# Tuning an antibody Fv against the IntB core-binding domain

The target was the core-binding (CB) domain of the putative protein IntB from Escherichia coli.

Target sequence: RTFKEVAIEWHGTNKKWSEDHAHRVLKSLEDNLFAALGERNIAELKTRDLLAPIKAVEMSGRLEVAARLQQRTTAIMRYAV

Starting Fv, numbered sequentially along each chain: VH: EVKLHQSGAELVNPGASVKISCKAPGYYFSLYKIEWVKQRPGHGLEWIGEIQPAVGKTNYNEKFKDKATFTADTSSNTAYMQLSSLTSDDSAVYYCAKRFKSYWGQGTTVTVSS VL: DIELTQSPSSMYASLGERVTITCKASQDIDDLLNWFQQKPGKSPKTLIYHADKLADGVPSRFSGSGSGQDYSLIISSLEFEDMGIYYCLQFDDLPYTFGGGTKLELK

Structure prediction before any mutation:
């Protein structure tokens, strides 16, 4: 299974999110993570692979976005287990 | 408020199949689950199942697993439910809904002729 | 399957009356319960989502309360347009299930 497939499944499990929040979460994953990670086999991803695109966002000065991406990536990887 | 638009009423013979469409205008279609609901006169509402269009993941109520098949076309923002091997018990109004919030379709009446 | 028991199954009420409809779940459903109104010939309309949150465009006379297994829909002052059938739905665990409905009629 790819990271993108698992992320979208995880996104669908969050039953208490508002529609606007759900949209912003998925859009952020699409904009910041899927180019680097989306087609990767999730079982083969290492911590450094996950952190690389997040650090790129951090280096661009978008620190709050990077922090939220880290939280969401952690949740996605826990879901995948 | 975006509303779901369903295909029109169907009058069909026993043993046939029908395919009901549920179109969600707007760009959020792939983000959500589409729920399918059956209502027979005097029988209230029954959940048939759901599809997550972005990944094609489905969950079926066990009662309907051999009756209903869900598909989706994300390029046209349309979900589909096919009902097979129709009997008089399948005569009902069928609804689609977007995450059970403010987004219900107008309903599709299926009448199985005797 | 999680069973939802609505009470009453039908009732008559007068304009301006406070109406309470209950929905009891066979197990804790963590506030993952919605309330719908269905008028004759129309599709269901969401009134309350997540137990107590008012859906957009729904009059403030409608409210939801409860937690765990016990939930209520409240109409603080009944209006003529509130006639119809009210349903609860749980979406905590598969299969998702509806209550049997409560038919509300004008006295």
């Amino acid at each position: 299974r790819t990271f993108k497939e698992v992320a979208i499944e995880w996104h669908g499990t969050n039953k208490k999110w508002s529609e606007d929040h759900a949209h912003r979460v998925l859009k952020s994953l699409e904009d910041n993570l899927f180019a680097a990670l989306g087609e990767r086999n999730i079982a083969e991803l290492k911590t450094r692979d996950l952190l690389a695109p997040i650090k790129a966002v951090e280096m661009s000065g978008r620190l709050e976005v990077a922090a939220r991406l880290q939280q969401r990536t952690t949740a996605i990887m826990r879901y995948a287990v | 408020e975006v509303k779901l638009h369903q295909s029109g009423a169907e009058l069909v013979n026993p043993g046939a199949s029908v395919k009901i469409s549920c179109k969600a205008p707007g760009y959020y279609f792939s983000l959500y689950k589409i729920e399918w609901v059956k209502q027979r006169p005097g029988h209230g509402l029954e959940w048939i199942g759901e599809i997550q269009p972005a990944v094609g993941k489905t969950n079926y109520n066990e009662k309907f697993k051999d009756k209903a098949t869900f598909t989706a076309d994300t390029s046209s923002n349309t979900a589909y439910m096919q009902l097979s091997s129709l009997t008089s018990d399948d005569s009902a109004v069928y609804y689609c809904a977007k995450r059970f919030k403010s987004y219900w379709g107008q309903g599709t009446t299926v009448t199985v002729s005797s | 399957d999680i069973e939802l028991t609505q009470s009453p199954s039908s009732m008559y009420a007068s304009l301006g009356e406070r109406v309470t409809i209950t929905c009891k779940a066979s197990q804790d459903i963590d506030d993952l319960l919605n309330w719908f109104q269905q008028k004759p010939g129309k599709s269901p309309k969401t009134l309350i989502y997540h137990a107590d949150k008012l859906a957009d465009g729904v009059p403030s006379r409608f409210s939801g309360s409860g937690s765990g297994q016990d939930y209520s829909l409240i109409i603080s002052s009944l209006e003529f347009e509130d006639m119809g059938i009210y349903y609860c739905l749980q979406f905590d665990d598969l299969p998702y299930t509806f209550g049997g409905g409560t038919k509300l009629e004008l006295k």

All structures and binding outcomes here were computed by a prediction model rather than measured.

## Step 1: VH Y32->N and A54->Y

Applied to the starting template, VH Y32->N with A54->Y was predicted to be binding-neutral. VH N32 gave up the tyrosine's packing and backbone hydrogen bond with target E19. VH Y54 reached target K4 and E5 as well as I8, and VH Y27 gained a hydrogen bond to target E30. Gains and losses may have cancelled, and neither replacement was kept.

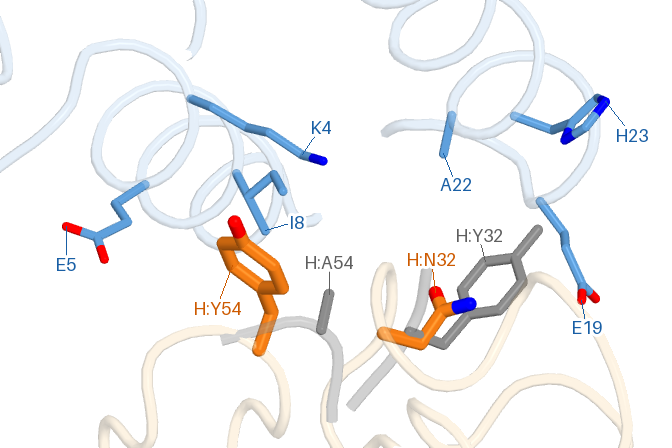
VH A54->Y and Y32->N near target K4, E5, I8 and E19, with old side chains gray, new ones orange and target residues blue. The close-ups each come from a single predicted structure, whose polar contacts are dashed; a bond that most other predictions lack is treated as absent in the text.

## Step 2: VH A54->G

In summary, VH A54->G was a predicted setback. The alanine had rested against target I8, and with glycine the complex could not be placed reliably. Losing the methyl group, or loosening CDR-H2, may have been responsible.

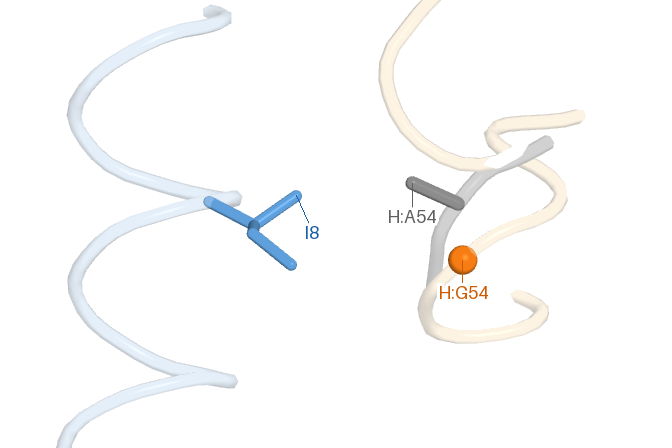
VH A54->G beside target I8.

## Step 3: VH K101->Q and VL L32->W

The mutant with VH K101->Q and VL L32->W was classed as reducing predicted affinity. VH K101 had hydrogen-bonded to the target W17 backbone, while VL L32 lay against target K15 and K16. No dependable pose emerged, and neither replacement could be blamed alone.

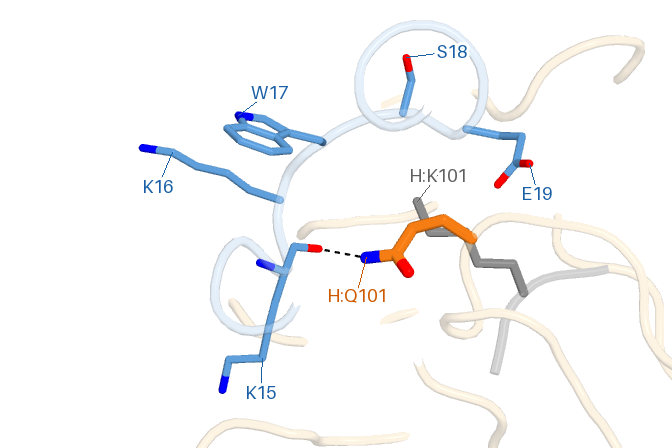
VH K101->Q with target K15 through E19.

## Step 4: VH K57->W

The modelled effect of VH K57->W on binding was detrimental. This CDR-H2 lysine had only grazed target E9 and Y79, and the mutant's placement was uncertain, so the contacts explained little. A positive charge may have suited the acidic neighborhood better than a bulky ring.

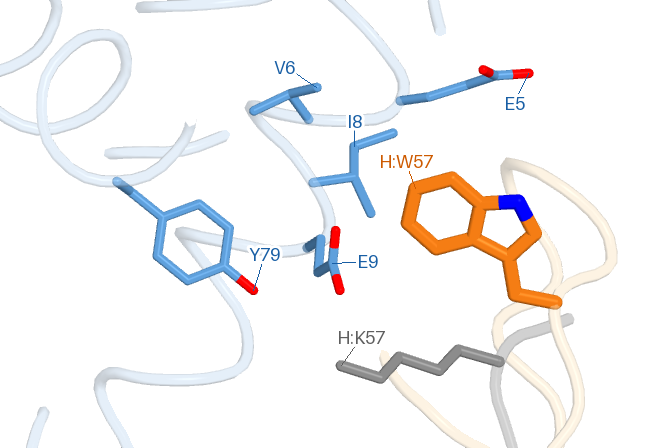
VH K57->W near target E5, I8, E9 and Y79.

## Step 5: VH F100->P

With VH F100->P, the Fv was expected to bind more strongly, and it became the template. The phenylalanine had made no lasting contact, whereas proline sat against target E19. VL Y96 gained a hydrogen bond to target K15, although VH A54 left target I8 and VH K101 lost its bond to target W17. Proline restricts the backbone and may have settled CDR-H3 into a useful shape.

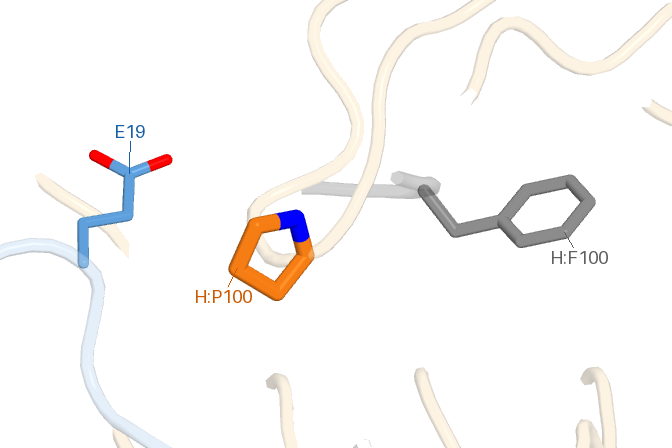
VH F100->P beside target E19, with the old binder laid onto the new pose.

## Step 6: VL L32->V

Applied to the template, VL L32->V strongly disfavored predicted binding. Leucine had touched target K15 and K16, and valine left no trustworthy pose. Its branching next to the backbone may have fitted CDR-L1 poorly.

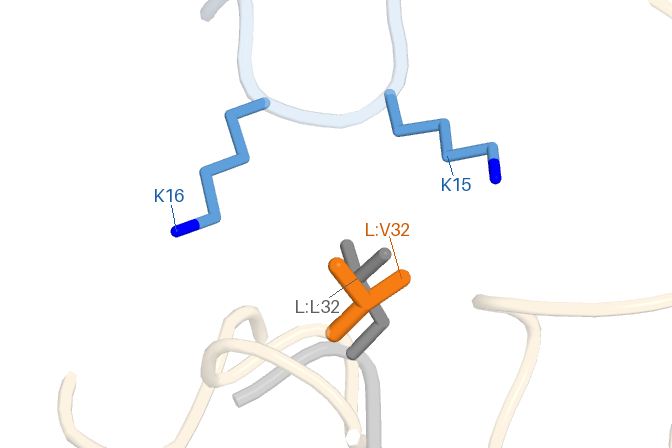
VL L32->V beside target K15 and K16.

## Step 7: VH K33->F, VH Q52->L and VL Y96->F

Together, VH K33->F, VH Q52->L and VL Y96->F amounted to a large predicted setback. The old residues had hydrogen-bonded to the target's G12 backbone, I8 backbone and K15, respectively. None of the new side chains could do that, but with the pose unresolved, the damage could not be apportioned.

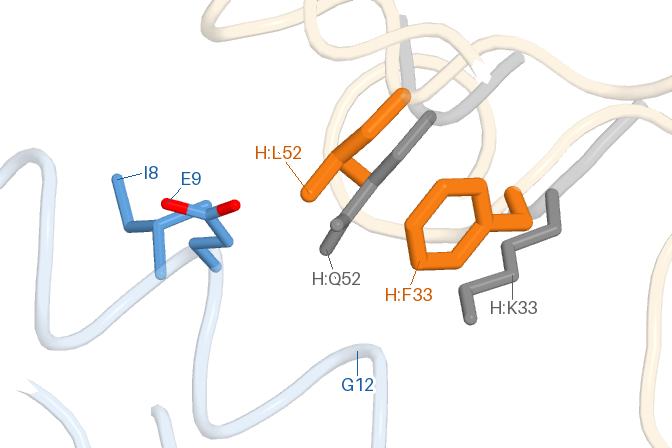
VH Q52->L and K33->F near target I8, E9 and G12.

## Step 8: VL Y96->R

The VL Y96->R mutant was classed as sharply affinity-reducing in the model, with no convincing pose. The tyrosine had hydrogen-bonded to target K15, and arginine plausibly brought a repelling positive charge toward that lysine.

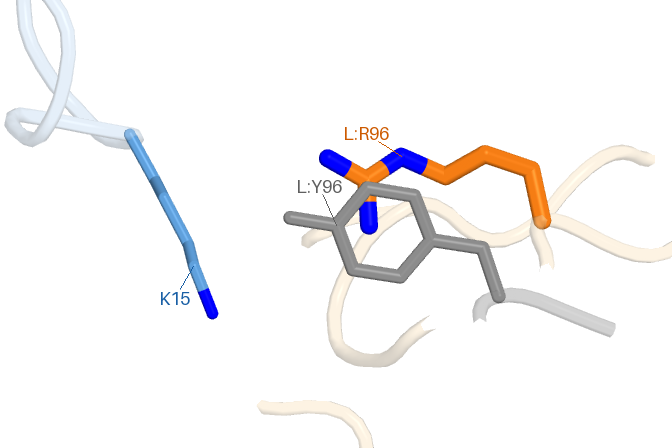
VL Y96->R beside target K15.

## Step 9: VH L31->Y, K33->F and K101->N

The computed effect of VH L31->Y, K33->F and K101->N on binding was favorable, and all three entered the template. VH L31 had touched target H23 and L26; tyrosine kept L26, reached I8 and hydrogen-bonded to K4. VH F33 still covered target G12 without the lysine's hydrogen bond, and VH N101 bonded to target E19, which its predecessor had only brushed. VH Y27 also gained target E30, and VH Y28 gained target L26. No single replacement could claim the credit.

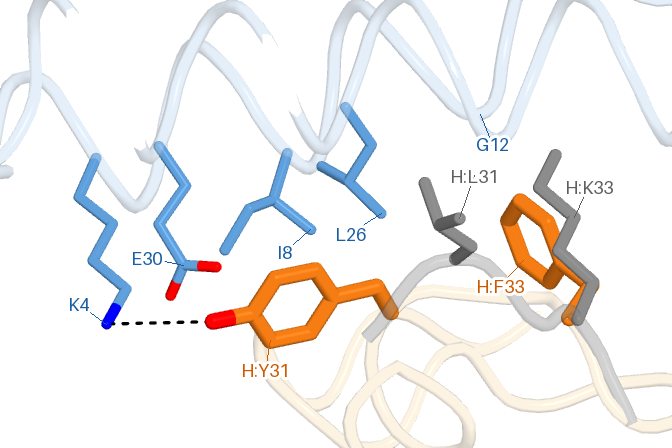
VH L31->Y and K33->F near target K4, I8, G12, L26 and E30, with the old binder laid onto the new pose.

## Step 10: VH Q52->L

With VH Q52->L, the Fv was expected to bind about as strongly, so glutamine stayed. Leucine kept the packing against target I8 but lost the hydrogen bond to its backbone. A new salt bridge from VH K57 to target E9 may have compensated.

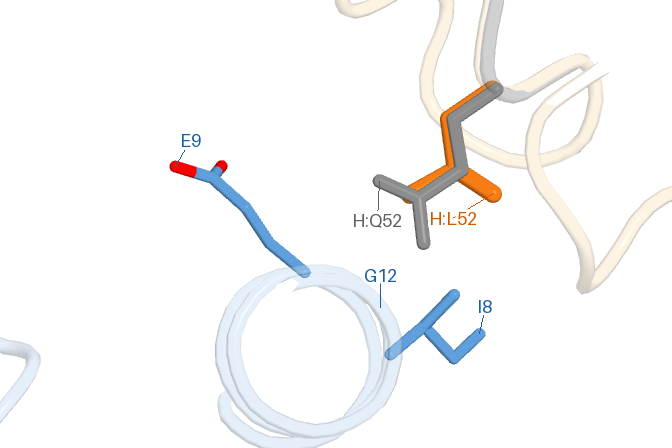
VH Q52->L near target I8, E9 and G12.

## Step 11: VH Q52->Y

On the same template, VH Q52->Y heavily disfavored modelled binding and gave no reliable pose. Since leucine had been tolerated without the hydrogen bond to target I8, the likelier problem was a ring too large for the space against that helix.

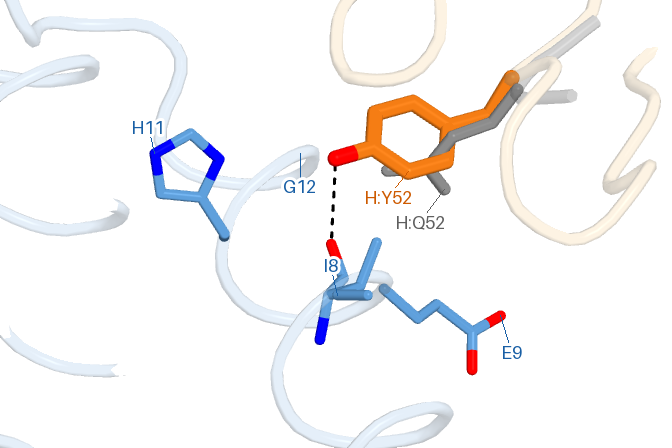
VH Q52->Y near target I8, E9 and G12.

## Step 12: VH Y32->I and VL Y96->S

The verdict on VH Y32->I with VL Y96->S was a predicted setback. VH Y32 had leaned on target H11 and L26, and VL Y96 had bonded to target K15; neither smaller residue held a contact. VH Y31 picked up target E19 and H23, but VH Y27 lost target E30 and VH Y28 lost target L26.

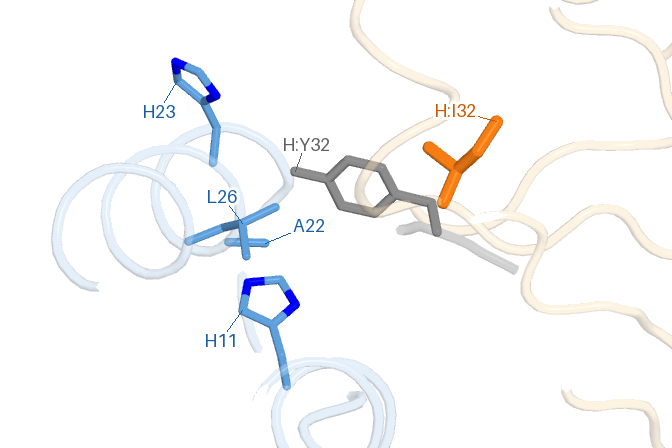
VH Y32->I near target H11, A22, H23 and L26.

## Step 13: VH Y28->I and Y103->F

The VH Y28->I, Y103->F mutant was classed as greatly reducing predicted affinity. VH Y28 had spanned target H23, L26, K27 and E30, hydrogen-bonding to the last, and isoleucine kept none of this. VH F103 lacked the hydroxyl for bonding to target E19. Nearby, VH Y27 lost target E30, and VH Y31 switched its hydrogen bond from target K4 to E30. Either replacement could have driven the loss.

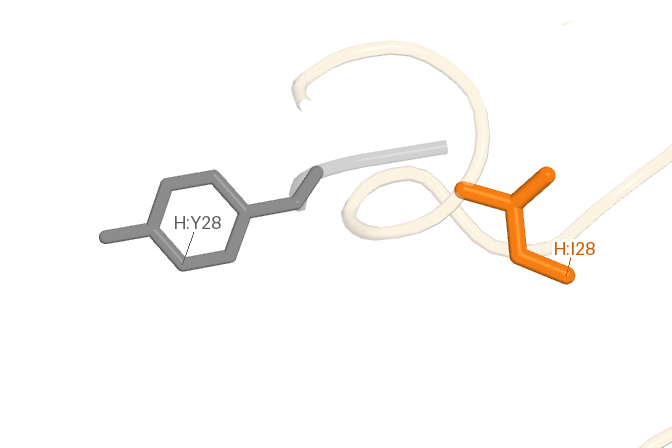
VH Y28->I, with the old binder laid onto the new pose and no target residue close enough to draw.

## Step 14: VH Y31->D

The predicted effect of VH Y31->D on binding was severely detrimental. The hydrogen bond to target K4 and packing against I8 and L26 gave way to glancing contacts, and VH Y27 and Y28 both lost their bonds to target E30. Aspartate was probably too short and too polar for this partly hydrophobic patch.

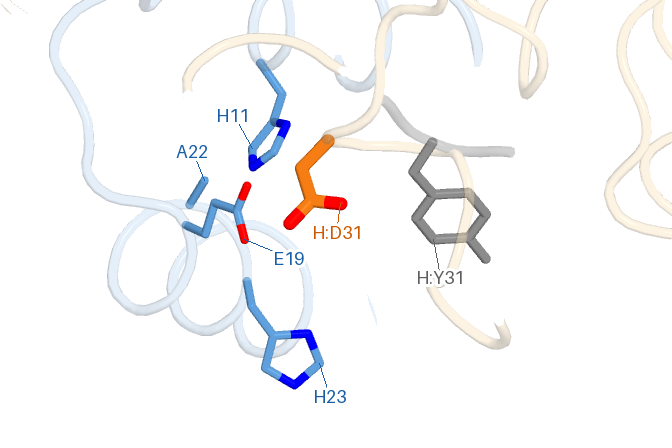
VH Y31->D near target H11, E19, A22 and H23, with the old binder laid onto the new pose.

## Step 15: VL L32->N

Given VL L32->N, the Fv was expected to bind more strongly, and the replacement joined the template. Leucine had lain against target K15 and K16, while asparagine merely skimmed K16. The pose shifted, however: target K15 gained salt bridges to VH E35 and E50 and packing from VH F33. These apparently outweighed the contacts that VH P100, N101 and Y103 lost with target E19.

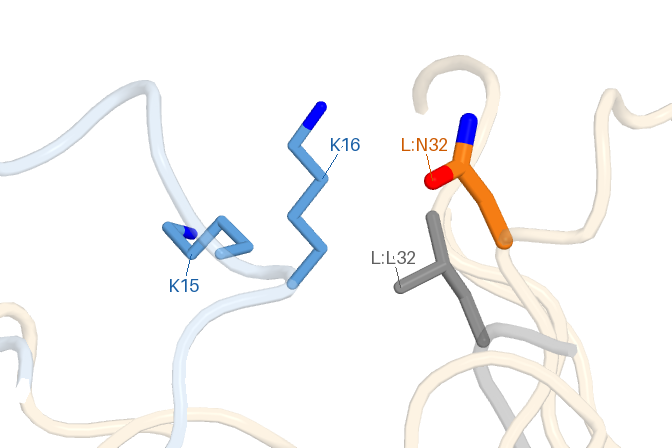
VL L32->N beside target K15 and K16.

## Step 16: VL A55->K and D93->E

Overall, VL A55->K with D93->E was a predicted improvement, and both were carried forward. Neither old residue had held a target contact. VL K55 only just reached target E19, and VL E93 stayed unengaged. Charge attraction may have helped, but the contacts did not explain the gain.

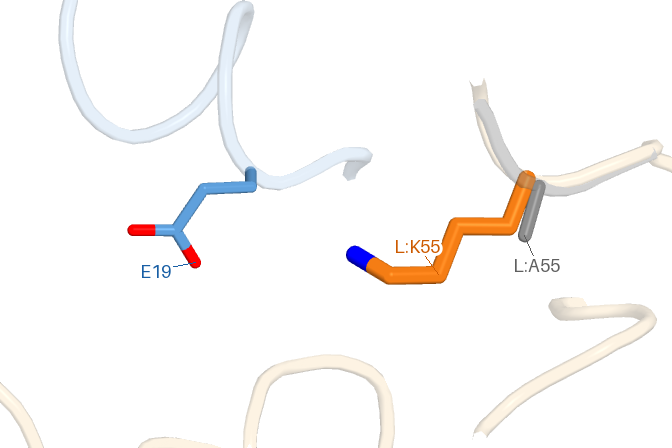
VL A55->K near target E19.

## Step 17: VH Y28->H

The VH Y28->H mutant was classed as lowering computed affinity. Histidine retained target L26 and the hydrogen bond to E30, but no longer packed against H23, K27 or E30. VL Y49 also lost target W17. This suggested that the larger ring's coverage mattered beyond its hydrogen bond.

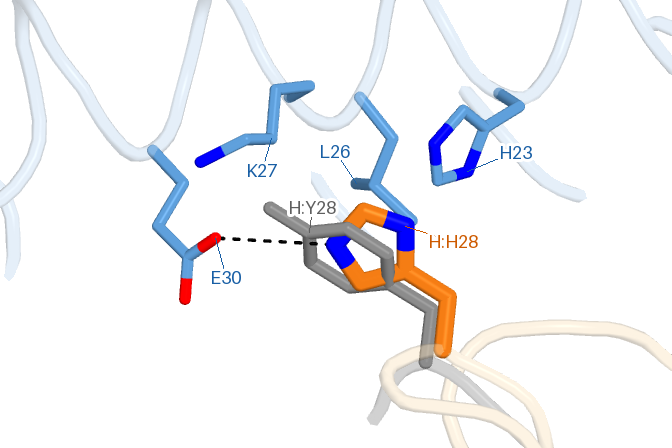
VH Y28->H near target H23, L26, K27 and E30.

## Step 18: VH Y32->F, VL Y49->W and VL Y96->F

The modelled effect of VH Y32->F, VL Y49->W and VL Y96->F on binding was strongly detrimental. VH F32 added target A22 and H23 to H11 and L26, and the framework residue VL W49 kept target W17 and S18. However, target K15 lost its hydrogen bond to VL position 96, its salt bridge to VH E35 and its packing with VH F33. That disruption was a plausible cause, though no replacement was isolated.

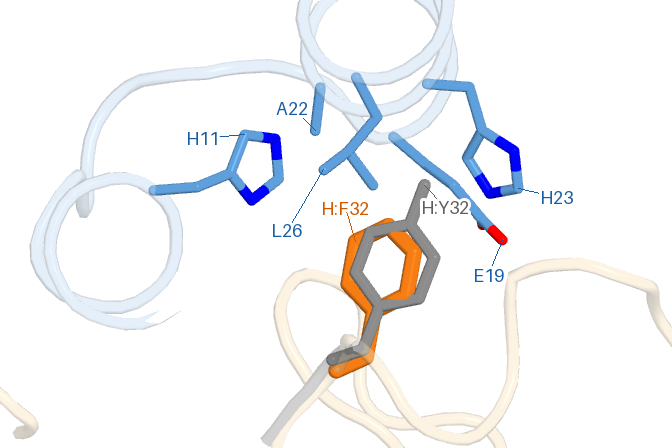
VH Y32->F near target H11, E19, A22, H23 and L26.

## What the predictions favored

The best design was the template from step 16, predicted to bind far better than the start. It carried VH L31->Y, K33->F, F100->P and K101->N, with VL L32->N, A55->K and D93->E.

Final Fv: VH: EVKLHQSGAELVNPGASVKISCKAPGYYFSYYFIEWVKQRPGHGLEWIGEIQPAVGKTNYNEKFKDKATFTADTSSNTAYMQLSSLTSDDSAVYYCAKRPNSYWGQGTTVTVSS VL: DIELTQSPSSMYASLGERVTITCKASQDIDDNLNWFQQKPGKSPKTLIYHADKLKDGVPSRFSGSGSGQDYSLIISSLEFEDMGIYYCLQFDELPYTFGGGTKLELK

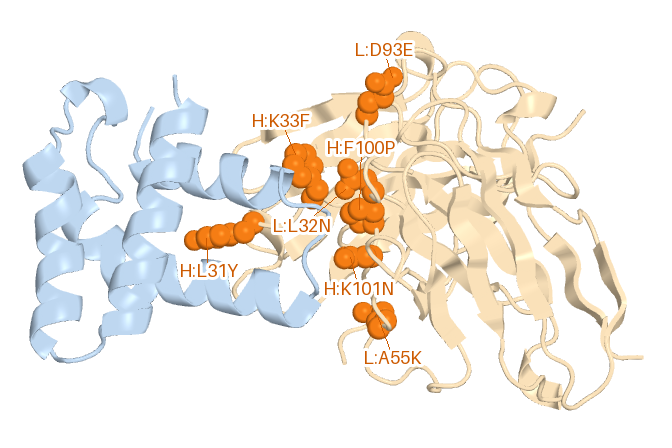
The final complex, with the target pale blue, the binder pale orange and side chains differing from the start as orange spheres.

The predictions favored an aromatic CDR-H1 over the target's helices: tyrosines at VH 27, 28, 31 and 32 covered target I8, H11, H23 and L26 and hydrogen-bonded to K4 and E30. They also favored surrounding target K15 with acidic VH E35 and E50, the ring of VH F33 and the hydroxyl of VL Y96. Proline suited VH 100 and asparagine suited VL 32, while VH K57 and K98 paired with target E9 and E19.

They disfavored smaller side chains at VH 28 and 31, glycine at VH 54, bulky rings at VH 52 and 57, and valine at VL 32. Every variant lacking VL Y96 was also predicted to bind worse, although only arginine was tested there alone.